User: The target is a DUF6968 domain-containing protein from Hyphomicrobiales: MIMLTHTLFLNRPEGEIRIEIRIHKPAPKDGCWACAFEIDWPEETKTMSGAGVDALQALVVSLQMIGVQIYTSSYHHDGALRAYEGQEGYGFPVSRNVRDMLIGVDKIYL

The starting nanobody is: QLQLQESGPGLVKPSETLSLTCTVSGGSIIDNLYSWSWIRQPPGKGLEWIGHIFYFGKPRYNPSLENRVTISVDTSKNQFSLKLSSVTAADTAVYYCARKFGGFEEDRPPDYRGQGTLVTVSS

Structure prediction before any mutation:
């Protein structure tokens, strides 16, 4: 069950591509909670789940996992990816060990 | 840089409990994006997943071993451990600890693995 979506935009010579991120409602799994998400990268859809002791923790972990996937992607490293017009940052937090990679509004607020 | 180090006895008698500890350095076991795994390789055979645990203490085990296996975490020592009870010669293997991004996708490889430790089950 999709709870919310977010869109990134990939700039290429032949035009802009939309990359949809889908975040699912956290659900019980194996005695903990899982929050599934998909990232529709051009070559493949990345599907993963964050885990937590409750629904909130699973959601927060999934948001951080999405942030890590974005910042460690070639699309971010190539400078071709954005979420917002006219500013840097994607709107997703990351884990502590990746915080040095944050840019723009992500660095300021997340 | 993250390092994983297995420790424990290299020789265990049949019917006793195999006990190993993985010490994590260069990073924290209190990292909610990762799971912490034990895997083993019997002589001449492929790798076998034993189980994994999140830092908040909920383990998941290989169904073939779950009656004999306990994985636990000690956040104060930055360690996680394996206990395998009632061992036989079939449990002789090189045992590895590992870290994996996420924890529900069993077919994803670990991003860090220890050097491994040979445990021999013999009289």
């Amino acid at each position: 069950m999709i709870m919310l979506t977010h869109t990134l935009f990939l700039n290429r010579p032949e035009g802009e591509i939309r990359i949809e991120i889908r975040i699912h409602k956290p659900a019980p799994k194996d005695g903990c909670w899982a929050c599934a998400f998909e990232i529709d990268w051009p070559e493949e859809t990345k599907t993963m789940s964050g885990a937590g002791v409750d629904a909130l923790q699973a959601l927060v972990v999934s948001l951080q996992m999405i942030g890590v996937q974005i910042y460690t992607s070639s699309y971010h490293h190539d400078g071709a990816l954005r979420a917002y017009e006219g500013q840097e940052g994607y709107g997703f937090p990351v884990s502590r060990n990746v915080r040095d990679m944050l840019i723009g509004v992500d660095k300021i607020y997340l | 840089q993250l390092q994983l180090q297995e420790s424990g006895p290299g020789l265990v008698k049949p019917s006793e409990t195999l006990s190993l500890t993985c010490t994590v350095s260069g990073g924290s076991i209190i990292d909610n994006l990762y799971s912490w795994s034990w895997i083993r390789q019997p002589p001449g055979k492929g790798l076998e997943w034993i189980g994994h645990i999140f830092y908040f203490g909920k383990p998941r085990y290989n169904p073939s071993l779950e009656n004999r296996v306990t994985i636990s975490v000690d956040t104060s020592k930055n360690q996680f451990s394996l206990k395998l009870s009632s061992v036989t010669a079939a449990d002789t293997a090189v045992y590895y600890c590992a870290r994996k991004f996420g924890g529900f996708e069993e077919d994803r490889p670990p991003d860090y693995r220890g050097q491994g430790t040979l445990v021999t089950v013999s009289s």

Where do they meet?

Model: Numbering runs sequentially along each chain, without an antibody scheme. The binder's CDR1 lies against target helix residues V61, Q64 and M65. CDR2 covers target D30 to C32 and A51 to V53, while CDR3 spans strand and helix, including M48, S49 and V68. Every structure and binding effect here is computed, not measured.

User: What does Y55F/K58S do?

Model: Predicted binding is stronger, making this variant the running best. Binder S58 replaces lysine's contact against target G31 with a hydrogen bond to its backbone, and also meets C32. Binder F55 lacks the hydroxyl that bonds to target Q57, and binder N32 loses its bond to Q64. The short serine may suit this loop, but neither mutation can be credited alone.

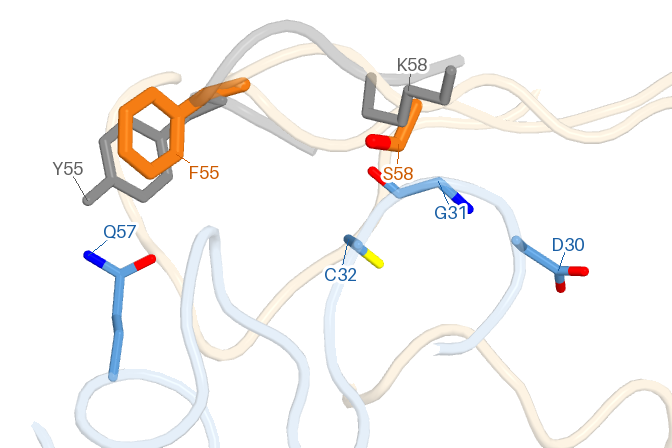
Y55F/K58S near target D30, G31, C32 and Q57, with old side chains gray, new ones orange and target residues blue. Dashes in these pictures mark polar contacts in a single prediction; the text follows the consensus of the predictions, so the two can differ.

User: And F104W, in CDR3?

Model: It is predicted to be helpful and is carried forward. Tryptophan keeps phenylalanine's contacts with target K29, A34, S49 and A51, reaches C32 and hydrogen-bonds to D30. Its larger ring system and NH donor probably suit this partly polar patch.

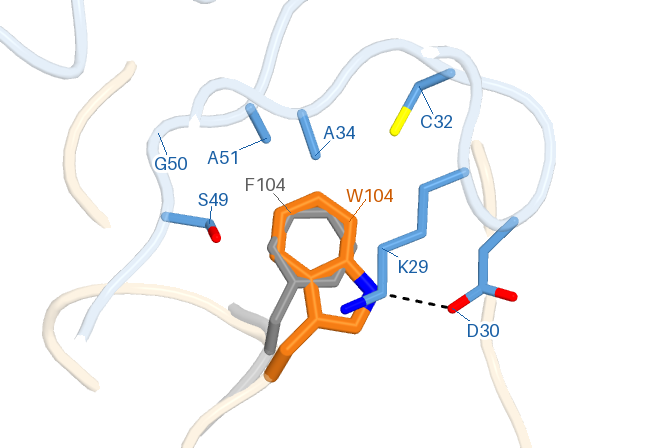
F104W among target K29, D30, C32, A34, S49 and A51.

User: What about reversing a charge with E105K?

Model: Predicted binding is much weaker. Binder E105 rests on target M48 and hydrogen-bonds to the S49 backbone, whereas lysine only grazes T47. Lysine's side chain cannot accept a hydrogen bond, a plausible cause.

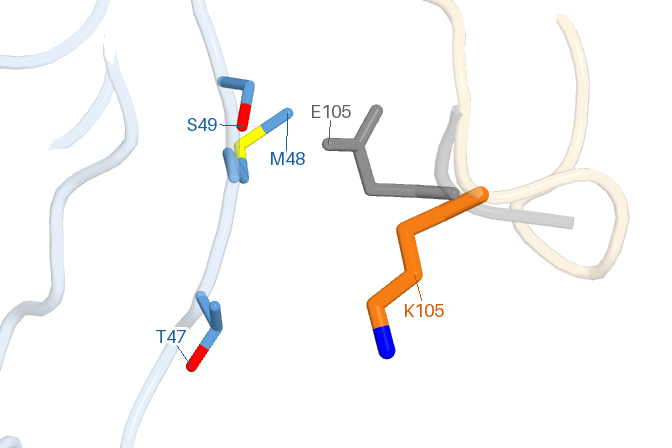
E105K beside target T47, M48 and S49.

User: How does S58L fare?

Model: It is far inferior by the score. Leucine lacks the hydroxyl that bonds to target G31, but the model cannot place this variant reliably, so the cause stays uncertain.

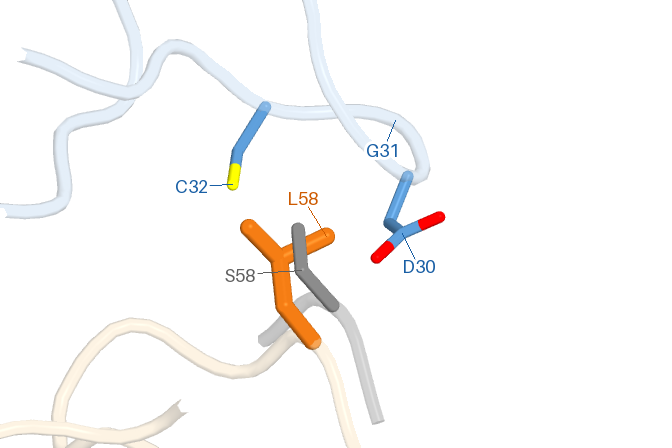
S58L beside target D30, G31 and C32.

User: What happens with G102Y?

Model: The variant is much less likely to bind, by the model. This CDR3 glycine lightly brushes target M48 and M65. Tyrosine might crowd that space, though there is no dependable structure to show it.

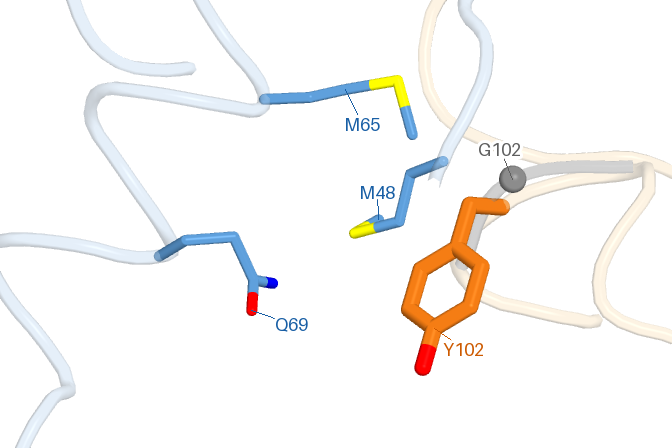
G102Y near target M48, M65 and Q69.

User: And R60Y/E105G?

Model: The predicted effect is strongly negative. Binder Y60 still touches target D30 but cannot form arginine's salt bridge, and binder G105 lets go of target M48 and S49. Either loss could matter.

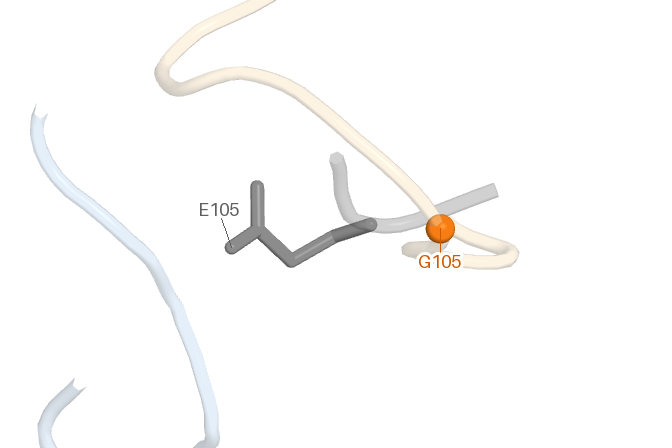
E105G, with the old binder laid onto the new pose.

User: What does L33G do in CDR1?

Model: It is superior by the score and joins the running best. Leucine's packing against target Q64, M65 and S95 gives way to faint contact with V61 and M65. Meanwhile, binder S28 gains a hydrogen bond to target R96, and binder D31 forms a salt bridge with R96 and leans on N97. Glycine may let CDR1 settle against this target loop.

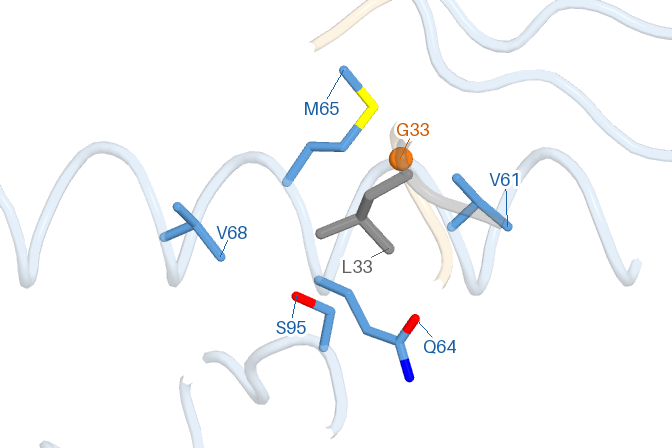
L33G near target V61, Q64, M65 and S95.

User: How about E105I?

Model: It is predicted to be very harmful. Isoleucine holds neither target M48 nor S49, and binder R108 also leaves M48. A hydrophobic side chain apparently cannot stand in for glutamate.

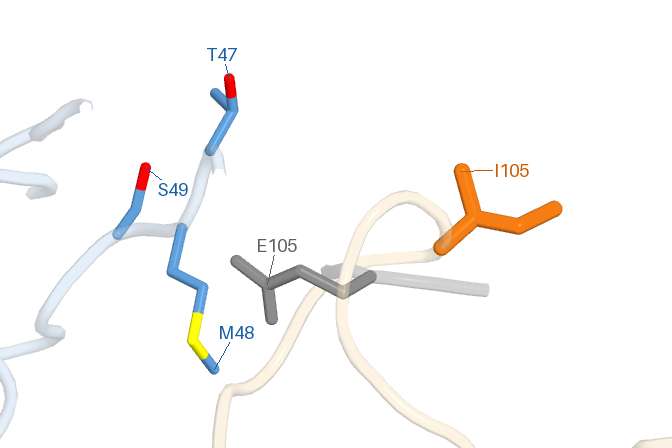
E105I beside target T47, M48 and S49.

User: And D31E/E105L?

Model: Predicted binding is far weaker. The mutations lengthen the acid paired with target R96 and remove the one bonded to target S49. No trustworthy arrangement emerges, so the new contacts are unknown.

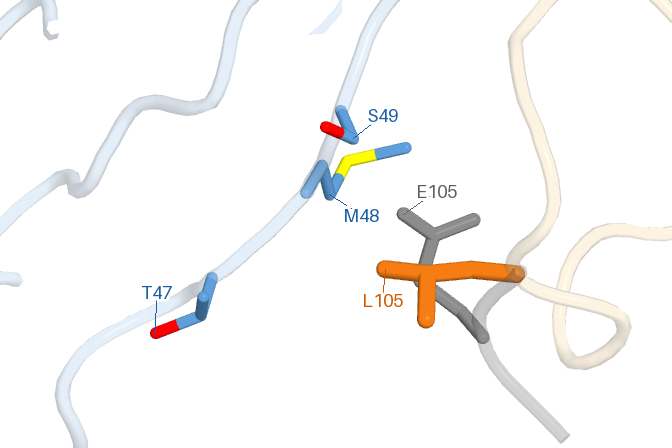
E105L near target T47, M48 and S49.

User: What comes of S28E/S58I?

Model: The pair is predicted to be harmless but no help, so the running best stands. Binder E28 touches target R96 and binder I58 touches target G31 and C32, both without serine's hydrogen bond. Added packing between binder R60 and target D30 may compensate. The contacts do not explain why isoleucine is tolerated here when leucine is not.

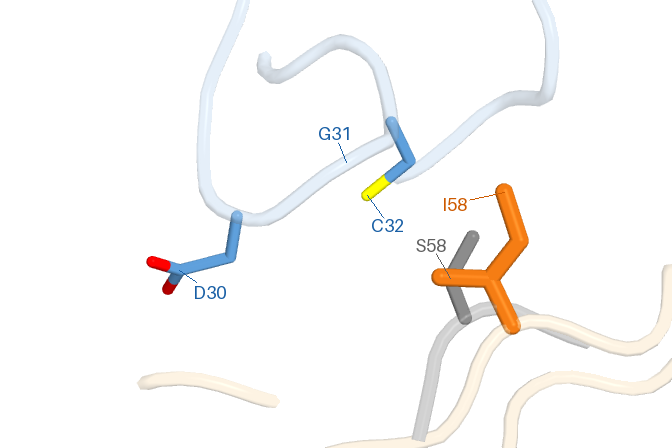
S58I beside target D30, G31 and C32.

User: What about I30W/R108Y?

Model: This variant is less likely to bind, by the model. Binder position 30 only skims target R96, before and after. Binder Y108 removes a positive charge near target K46 but gives up contact with M48. That loss may outweigh both the relief and new packing of binder R60 on target D30, though W30 could also contribute.

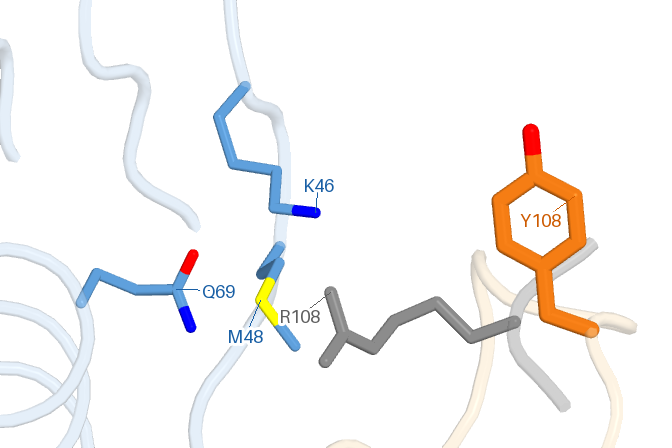
R108Y near target K46, M48 and Q69.

User: And Y34R?

Model: Its predicted effect is large and negative. Binder Y34 hydrogen-bonds to target N97, whereas arginine scarcely reaches S95 and N97. Binder S28 and D31 lose their hold on that loop too, and binder R60 ends up near the like-charged target K29. A positive charge may be unwelcome so near target R96.

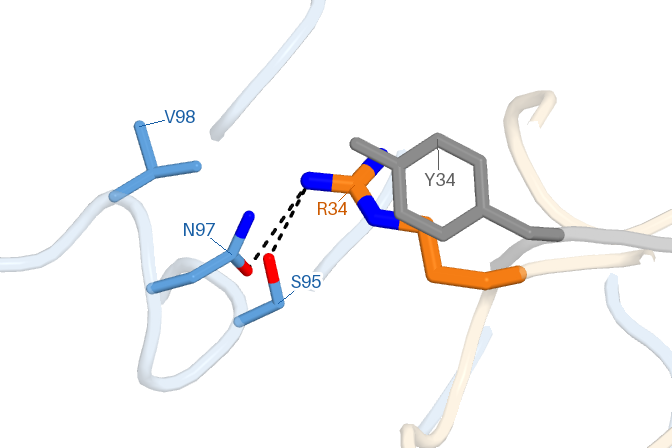
Y34R beside target S95, N97 and V98.

User: How does G33R/E105N do?

Model: By the score, it is far inferior. It puts a bulky, charged residue where glycine skirts target V61 and M65, and a shorter, neutral one where glutamate bonds to target S49. The modelled placement is too uncertain to show what either does.

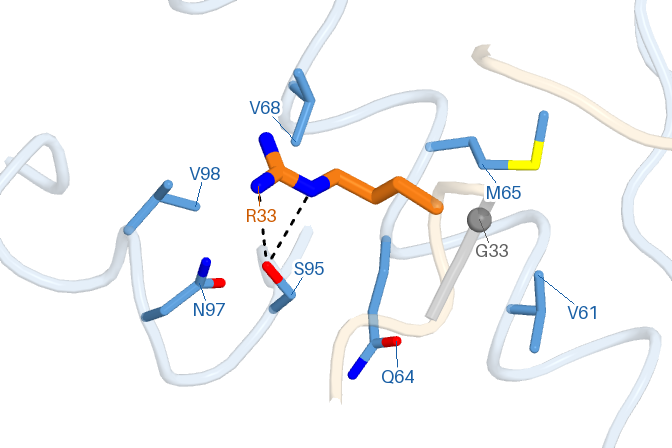
G33R near target V61, Q64, M65, S95 and N97.

User: And G33Q/Y34K?

Model: Binding is predicted to be much weaker. Binder Q33 sits more firmly on target M65, but K34 loses tyrosine's bond to target N97, and binder S28 and D31 release the R96 loop. Bulk at 33 or the change at 34 could each disturb that network.

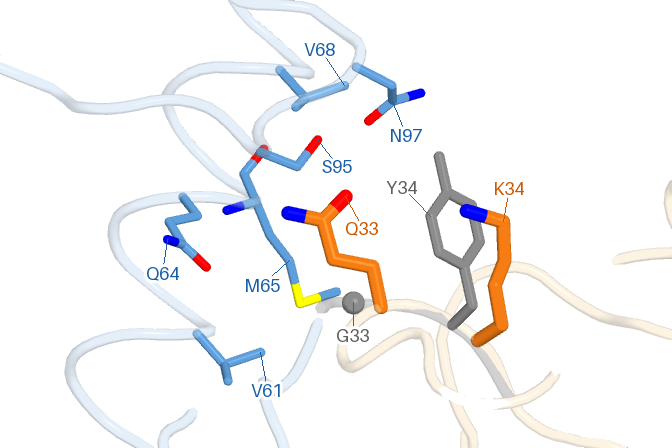
G33Q/Y34K near target V61, M65, S95 and N97.

User: What does I30Q/S58I change?

Model: The predicted effect is about neutral, and the running best stays. Binder Q30 loses a marginal contact with target R96, while I58 again lies against target G31 and C32 without the hydrogen bond. Binder Y34 and R60 gain packing on target N97 and D30 respectively, perhaps balancing the losses.

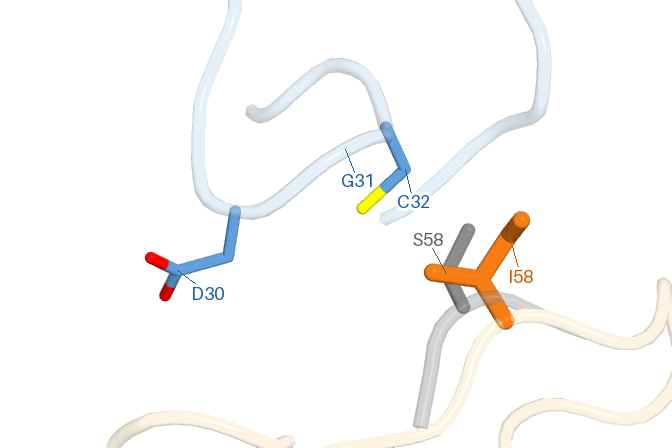
S58I with target D30, G31 and C32.

User: What about E105V?

Model: It is predicted to be harmful. Valine makes no lasting contact in place of those with target M48 and S49. Why it costs less than isoleucine is unclear from the contacts.

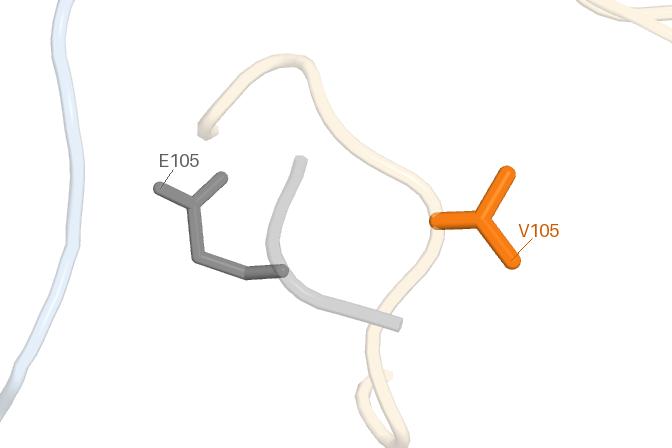
E105V, with the old binder superimposed on the new pose.

User: And F54L/E105I?

Model: The model makes this variant far less likely to bind. Binder F54 lies on target C32 and A51, while leucine hardly reaches A51. Binder I105 meets target K29 instead of M48 and S49. Binder S58 loses target G31 and C32, and W104 its bond to D30, suggesting a wider shift.

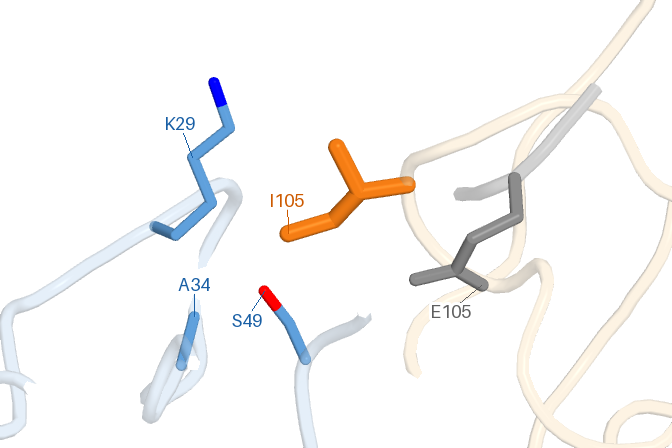
E105I near target K29, A34 and S49, with the old binder laid onto the new pose.

User: What does E105L do alone?

Model: Predicted binding is much weaker. Leucine loses target M48 and S49, and binder S58 no longer bonds to target G31. This mutation could therefore account for the D31E/E105L result, leaving the effect of D31E unknown.

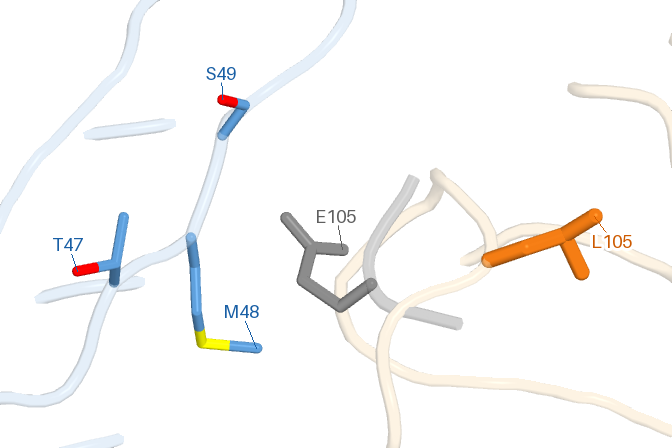
E105L beside target T47, M48 and S49.

User: Which design is best overall?

Model: The variant carrying L33G/Y55F/K58S/F104W is far superior to the start by the score. Its interface is confidently modelled and again includes the bond from binder N32 to target Q64.

Its sequence is: QLQLQESGPGLVKPSETLSLTCTVSGGSIIDNGYSWSWIRQPPGKGLEWIGHIFFFGSPRYNPSLENRVTISVDTSKNQFSLKLSSVTAADTAVYYCARKFGGWEEDRPPDYRGQGTLVTVSS

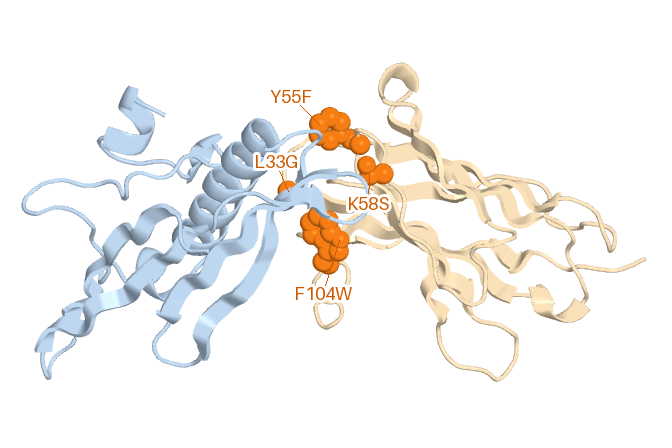
The whole final complex, with the target pale blue, the binder pale orange and side chains that differ from the start as orange spheres.

User: What does this target want from a binder?

Model: The predictions favor an aromatic core: binder F54, F56 and W104 around target C32 and A51, and F101 against M48, M65, V68 and Q69. They also favor glutamate at binder 105, bonded to the target S49 backbone, since every variant replacing it is inferior. In CDR1 they prefer glycine at 33, with polar S28, D31 and Y34 engaging target R96 and N97. In CDR2, R60 pairs with target D30, and position 58 takes serine or, in the pairs tried, isoleucine.

They argue against leucine at binder 58, tyrosine at 102 and a positive charge at 34. Keeping F54, R60 and R108 looks prudent too, though their replacements appear only alongside other mutations.